Target, a bacterial PRC-barrel domain-containing protein (possibly one domain of it): MSAVAFDLRSVKGFLVADARGRVVGRVESPMYGTAPDMPDALAVRSGFMRGRRLVPAEAIGVIDQSTRVIGLSVVRESIRKFL

Starting binder, a nanobody (VHH): QVQLVESGGGLVQAGGSLRLSCAASGRIFNILLMGWFRQAPGKEREFVAAIVWSDGSTYYADSVKGRFTISRDNAKNTVYLQMNSLKPEDTAVYYCAAVKLTYRGGRPEFDSYWGQGTQVTVSS

Backbone model:
């Protein structure tokens, strides 16, 4: 279990790859649950006119600021889509 | 374990074009993506474009969409950045990067590799 909390407010535009190395999309925005200053998910969009995916914080395995990529610990089929 | 060599930078007038190249060598298996970043003096390095190695999908920063095109030549392990309609704001050192996804102790990690950079200067 990682003890390091990810800063989800600063990752707009990062590419998101799933556990199999497949690109899910780009971060559109942080998403907030009940805590107004603590985002708990990312909205990830795969392309124009495509739906978005909700990537919960617990699905994030790694963030690399230098290359602006996010690696998920789950496969993309387990990430739910929404408008 | 991956070496990246950029080329193609230079001085060009506004409205002009340049084509950057980035040749990859070494342990180039399992590359997730390759891409271009740029850094102007006094600014943070910013994303420009990326191409996903497995399927050729491309991604661009909003500031370059419609003007820049990233492409690849699989036989040469080379990516290109065609830069058209250049503006003085595009002046920067352009860096090629490659990203590999690896696992360590059951956790995904990225290994990233960077070239030395190539200067692009756009005069007004």
């Amino acid at each position: 279990m990682s003890a390091v909390a990810f800063d989800l407010r600063s990752v707009k535009g990062f590419l998101v790859a799933d556990a199999r190395g497949r690109v899910v999309g780009r971060v559109e925005s942080p998403m907030y649950g009940t805590a107004p200053d603590m985002p708990d998910a990312l909205a990830v969009r795969s392309g124009f006119m495509r739906g978005r995916r909700l990537v919960p914080a617990e699905a994030i395995g790694v963030i690399d600021q230098s290359t602006r990529v996010i690696g998920l610990s789950v496969v993309r089929e387990s990430i739910r889509k929404f408008l | 374990q991956v070496q990246l060599v950029e080329s193609g930078g230079g001085l060009v007038q506004a409205g002009g074009s340049l084509r950057l190249s980035c040749a990859a060598s070494g342990r180039i298996f399992n590359i997730l993506l390759m891409g271009w970043f740029r850094q102007a003096p006094g600014k943070e390095r910013e994303f420009v474009a990326a191409i996903v190695w497995s399927d050729g999908s491309t991604y661009y920063a909003d500031s370059v969409k419609g003007r820049f095109t990233i492409s690849r030549d699989n036989a040469k392990n080379t990516v290109y950045l065609q830069m058209n309609s250049l503006k003085p704001e595009d002046t920067a050192v352009y860096y090629c990067a490659a990203v590999k996804l690896t696992y360590r102790g059951g956790r995904p990690e990225f290994d990233s590799y960077w070239g030395q950079g190539t200067q692009v200067t756009v005069s007004s």

The site combines hydrophobic strand residues of the target, including Leu15, Val62 and Val69, with loops around Ala19 and Thr67 and the charged Arg26, Asp64 and Arg68. The nanobody reaches it with all three CDRs and part of its framework. Numbering is sequential along each chain and follows no antibody scheme. All structures and effects on binding described here are computed, not measured.

Each mutant is made from, and compared with, the parent sequence, meaning the best design so far. P108W replaces a CDR3 proline that rests against target Gly61. Predicted affinity falls sharply. The model cannot place the mutant reliably, so the cause is uncertain, but the loop may need proline's compact shape or its restricted backbone.

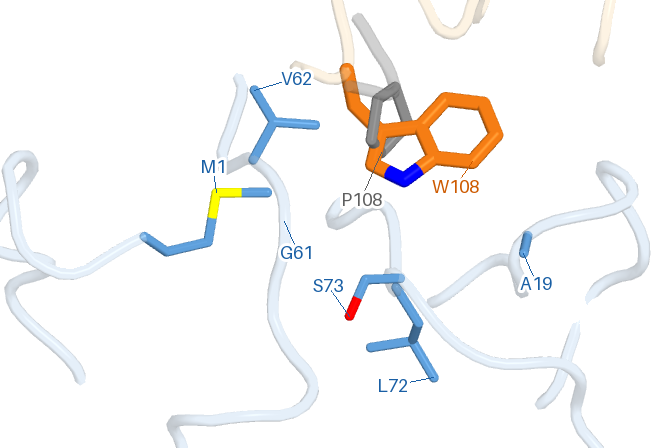
P108W, with the old side chain in gray, the new one in orange and target residues, including Ala19, Gly61 and Leu72, in blue. Throughout, dashed lines are the polar contacts of just the one model drawn; a bond that most other predictions lack is treated as absent in the text.

P108F puts a smaller aromatic ring at the same contact with target Gly61. This mutant is predicted to bind more weakly. Its pose is also uncertain; a hydrophobic ring does not appear to substitute for proline.

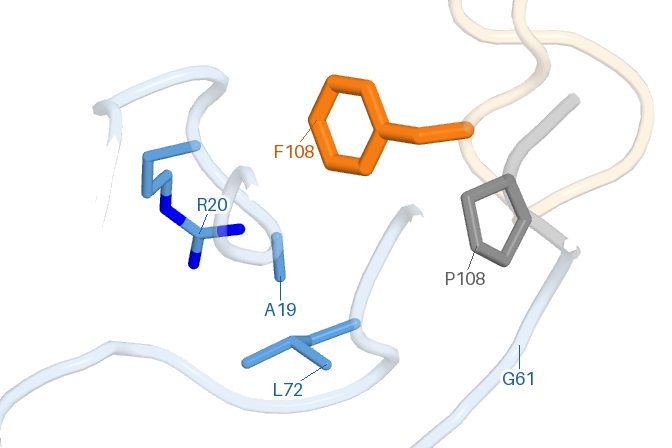
P108F beside target Ala19, Arg20, Gly61 and Leu72.

V99Y/R107L changes two CDR3 residues: Val99 touches target Thr67, and Arg107 hydrogen-bonds to the backbone of target Gly61. The mutant is much less likely to bind, by the model, and has no dependable pose. Leucine's side chain cannot form that hydrogen bond and tyrosine may crowd Thr67, but the two effects cannot be separated.

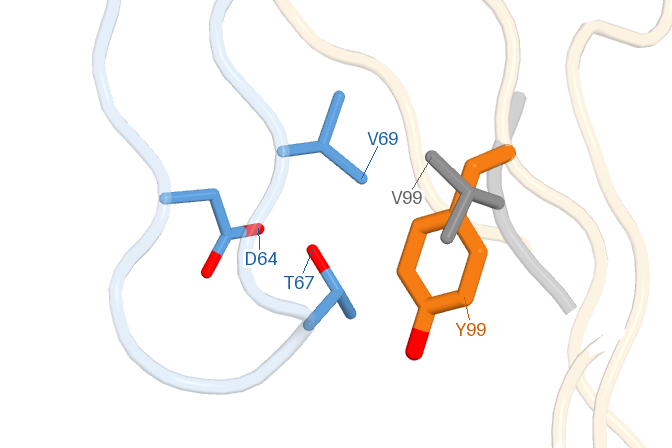
V99Y near target Asp64, Thr67 and Val69.

P108H exchanges the proline next to target Gly61 for a polar ring. The substitution is predicted to diminish binding. No new contacts can be assigned with confidence, though histidine, like the other rings, adds bulk and removes a backbone constraint.

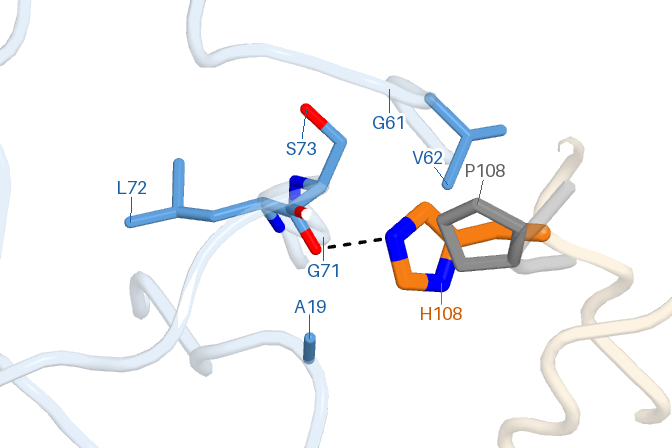
P108H among target Ala19, Gly61, Val62 and Gly71 to Ser73.

In CDR2, Y59E replaces a tyrosine lying across target Leu15, Val23 and Arg26. Predicted affinity falls. Glutamate could in principle pair with Arg26, but the model finds no reliable arrangement, leaving the loss unexplained.

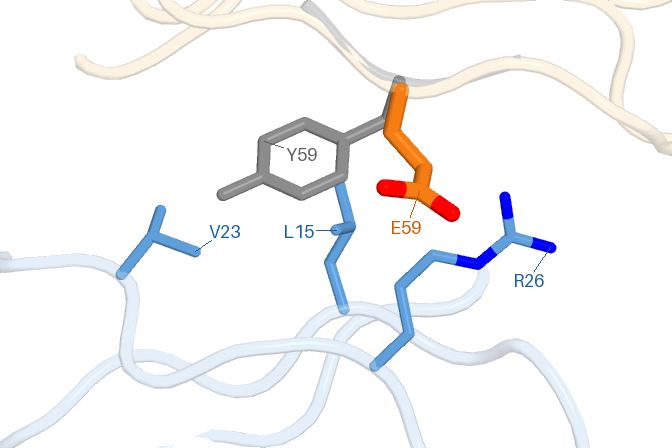
Y59E, laid onto the parent's pose, with target Leu15, Val23 and Arg26.

Y59S trims the same tyrosine to a small hydroxyl side chain. Predicted binding is about unchanged, and the parent sequence stays. Ser59 hydrogen-bonds to target Arg26, while the ring's packing disappears and binder Phe37 loses target Arg68. The new bond may offset those losses, and the ring seems dispensable.

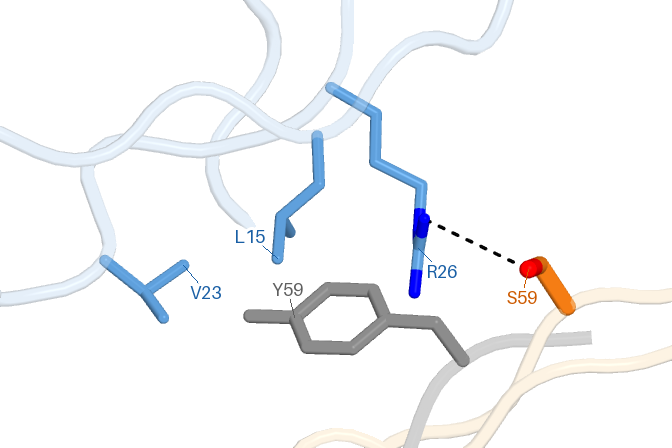
Y59S facing target Leu15, Val23 and Arg26.

Y59D/F110L pairs another change to that tyrosine with one at CDR3 Phe110, which covers target Val62, Asp64, Val69, Ile70 and Gly71. Predicted affinity holds roughly level, so the pair is not kept. Asp59 forms salt bridges with target Arg26 and Arg68, and Leu110 retains Val62, Asp64 and Val69. Nearby packing shifts, and binder Tyr60 loses its backbone hydrogen bond to Arg26, so gains and losses may cancel.

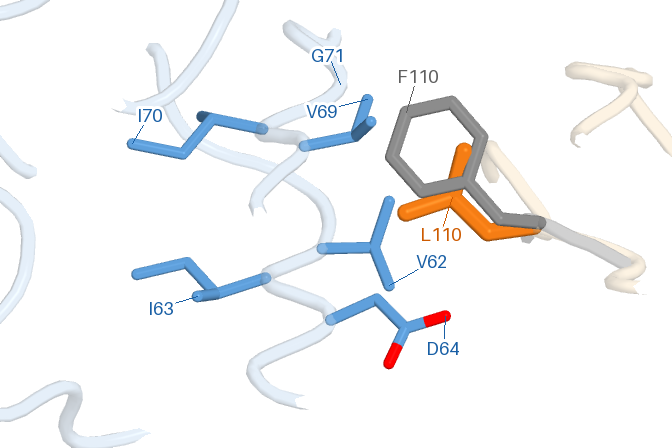
F110L against target Val62 to Asp64 and Val69 to Gly71.

L32R/S112F alters CDR1 Leu32, which sits on target Ala17 and Gly21, and CDR3 Ser112, which only grazes target Asp64, Ser66 and Thr67. The mutant is predicted to bind far more weakly. With no trustworthy pose, either charge at a nonpolar contact or crowding at position 112 could be responsible.

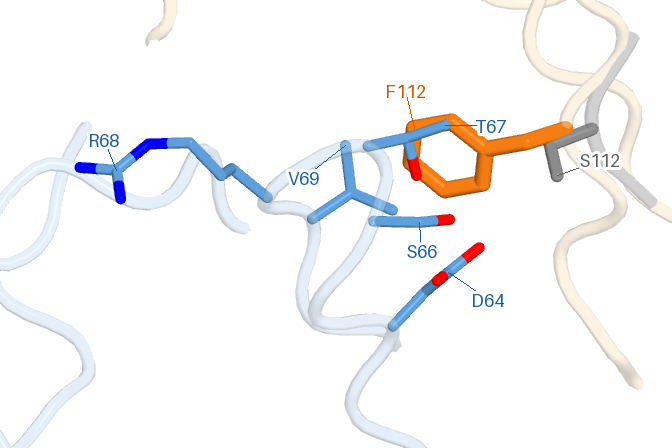
S112F, laid onto the parent's pose, near target Asp64 and Ser66 to Val69.

P108R brings a long, charged side chain to the proline's contact with target Gly61. By the model, the mutant is less likely to bind. Its placement is unresolved, but the result again fits a need for proline's shape.

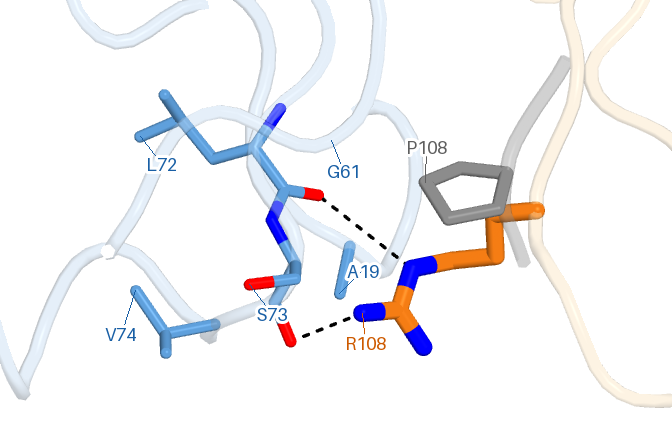
P108R with target Ala19, Gly61 and Leu72 to Val74.

L32K changes only the leucine that meets target Ala17 and Gly21. Predicted affinity falls steeply. Although no pose is reliable, a likely reason is that these small, uncharged residues offer nothing to compensate a partly buried lysine.

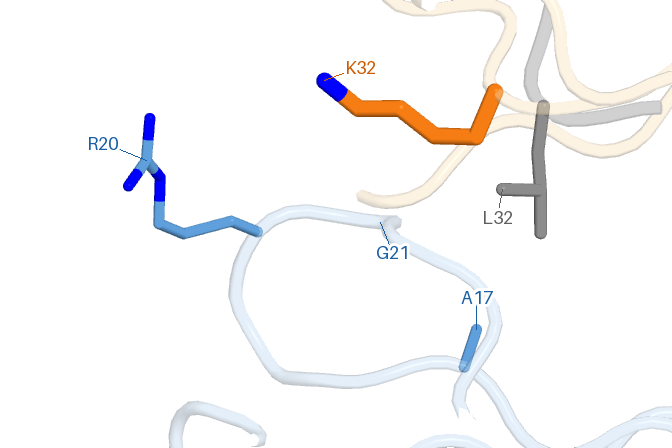
L32K beside target Ala17, Arg20 and Gly21.

F110L, now alone, shrinks the side chain spanning target Val62, Asp64 and Val69 to Gly71. It is predicted to boost binding, and the mutant becomes the parent sequence. Leu110 gives up Ile70 and Gly71 but keeps the rest, while binder Pro108 gains target Ser73. Leucine may suit the two valines while letting the loop settle closer. This also suggests that Y59D cancelled a benefit in the earlier pair, despite its salt bridges.

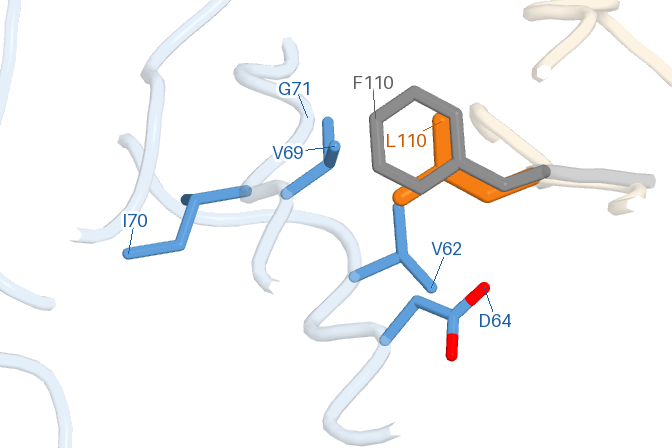
F110L with target Val62, Asp64 and Val69 to Gly71.

L101N/P108V replaces CDR3 Leu101, in marginal contact with target Ala17, Asp18 and Gly21, and Pro108, now against target Gly61, Val62 and Ser73. The mutant ranks lower. Asn101 hydrogen-bonds to the backbone of Asp18 and Ala19 and touches Gly21, while Val108 meets Gly61 and Leu72. However, binder Tyr103 loses its hydrogen bond to the target's Leu72 backbone, and Leu110 loses Asp64. The new bonds may not repay a rearranged loop, though neither substitution is isolated.

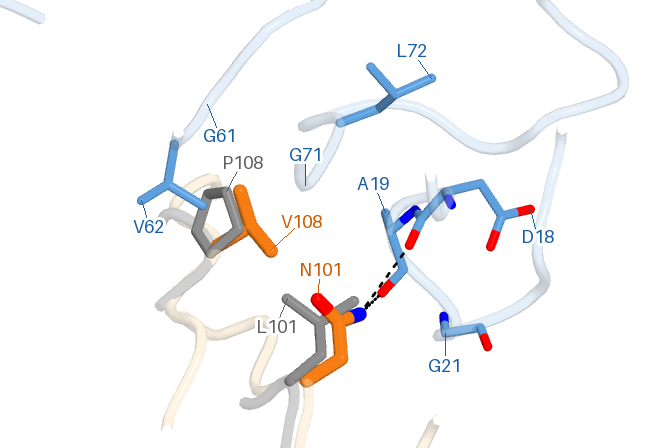
L101N/P108V with target residues including Asp18, Ala19, Gly61 and Leu72.

P108R is tried in the Leu110 background, removing the proline that touches target Gly61, Val62 and Ser73. It is predicted to diminish binding greatly. No credible pose emerges, and the smaller residue at 110 apparently does not make arginine acceptable.

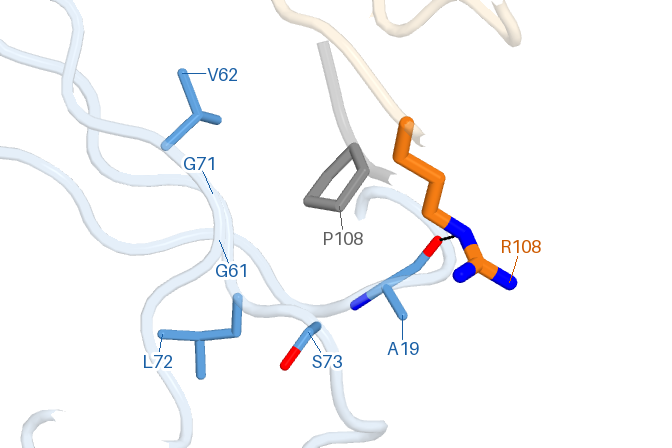
P108R near target Ala19, Gly61, Val62 and Gly71 to Ser73.

L101F/Y103F changes the leucine that skims target Ala17, Asp18 and Gly21, along with CDR3 Tyr103, which touches target Ala19 and hydrogen-bonds to the backbone of Ala19 and Leu72. Predicted affinity rises substantially, and both substitutions join F110L in the parent sequence. Phe101 lies against Ala19 and Gly21, and Phe103 against Ala19 and Ser73. Binder Pro108 adds target Gly71 and Leu72, and Leu32 adds Val23, although Leu110 loses Asp64. Flat rings may cover these small residues well enough to outweigh the lost hydrogen bonds, but the credit belongs to the pair.

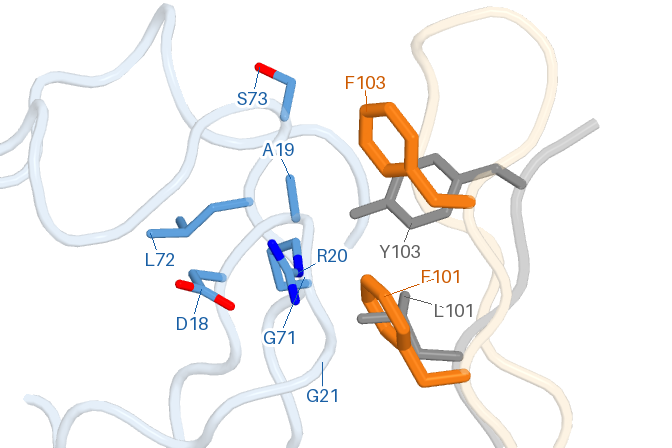
L101F/Y103F alongside target Asp18 to Gly21 and Gly71 to Ser73.

F103G/S112Y removes the ring on target Ala19 and Ser73 and enlarges the serine at the edge of target Asp64, Ser66 and Thr67. The mutant is far less likely to bind, by the model, which cannot position it with confidence. Lost packing, a looser loop or crowding could each contribute. Both mutants with an aromatic residue at 112 fare badly, but each carries a second change.

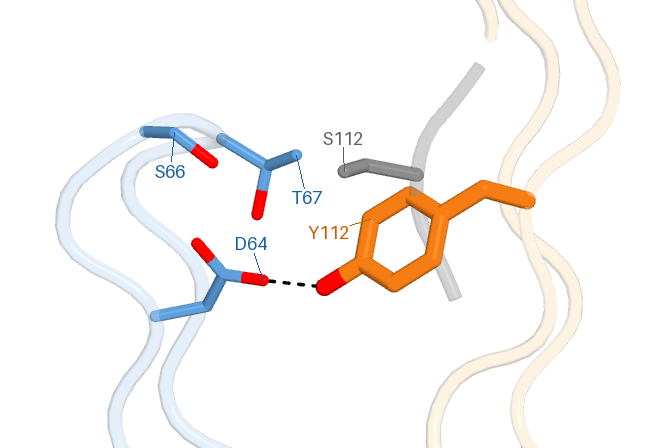
S112Y next to target Asp64, Ser66 and Thr67.

A50F/L110F enlarges CDR2 Ala50, which scarcely reaches target Leu15, and restores phenylalanine where Leu110 meets target Val62 and Val69. The mutant is predicted to bind more weakly. Phe50 contacts Leu15 and Val69, Phe110 regains Ile70 and Gly71, and Phe101 reaches Arg20, but binder Leu32 loses Gly21 and Val23. The extra bulk may displace CDR1, and the outcome agrees with the earlier preference for leucine at 110.

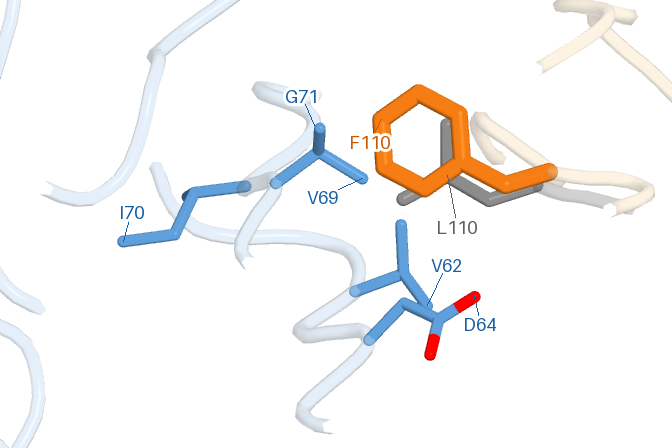
L110F over target Val62, Asp64 and Val69 to Gly71.

L32D/P108T replaces the leucine on target Ala17, Gly21 and Val23 and the proline nestled among target Gly61, Val62, Gly71, Leu72 and Ser73; that same proline is first changed alone, in P108Y. With P108Y, predicted affinity falls a long way. The pose is unreliable, but tyrosine is probably a poor match for a niche that the small, rigid proline already fills.

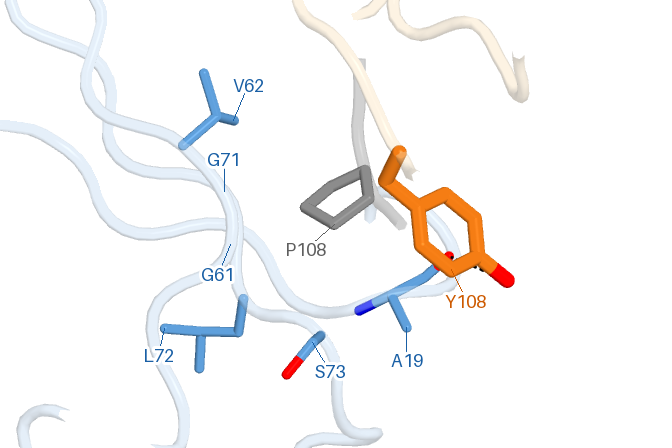
P108Y amid target Ala19, Gly61, Val62 and Gly71 to Ser73.

The L32D/P108T mutant, with polar side chains at both of those contacts, ranks much lower than the parent sequence. Asp32 keeps only target Gly21. Thr108 touches target Gly61, Val62 and Gly71 and hydrogen-bonds to the Leu72 backbone, while binder Phe101 trades Ala19 for Ala17, Val69 and Gly71. Charge at 32 and loss of proline are both plausible causes, given the single substitutions at each position.

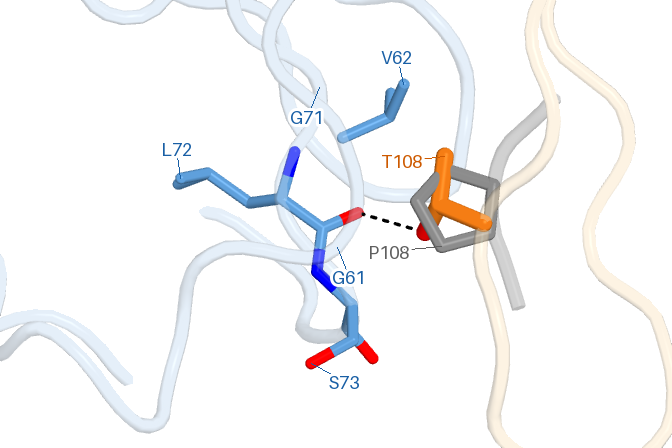
P108T with target Gly61, Val62 and Gly71 to Ser73.

The best design overall is L101F/Y103F/F110L, which has a confidently modelled interface and is predicted to bind far more tightly than the starting nanobody: QVQLVESGGGLVQAGGSLRLSCAASGRIFNILLMGWFRQAPGKEREFVAAIVWSDGSTYYADSVKGRFTISRDNAKNTVYLQMNSLKPEDTAVYYCAAVKFTFRGGRPELDSYWGQGTQVTVSS

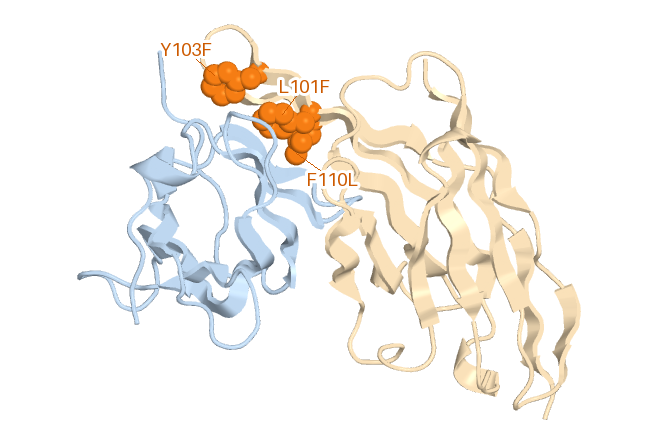
The final complex, with the target in pale blue, the binder in pale orange and the side chains that differ from the start as orange spheres.

The predictions favor a binder that covers this target's small residues and valines with closely fitted nonpolar side chains. CDR3 carries much of the interface: phenylalanines at 101 and 103 around target Ala19, proline at 108 between the Gly61 and Gly71 strands, and leucine in preference to phenylalanine at 110, on Val62 and Val69. Leucine is favored at CDR1 position 32, against target Ala17, Gly21 and Val23. Binder Phe37, Val99 and Trp114 hold the target's Thr67 loop, while Val52, Tyr59 and Tyr60 meet the region around Val23 and Arg26. Position 59 tolerates serine, but acidic residues there show no advantage.

The model disfavors replacing Pro108 or placing a charge at 32. Aromatic residues at 50, 99 and 112 and removal of Arg107 also look unfavorable, although that evidence comes only from double mutants. Added hydrogen bonds, salt bridges or bulk do not by themselves raise predicted affinity; fit with the surrounding interface appears to matter more.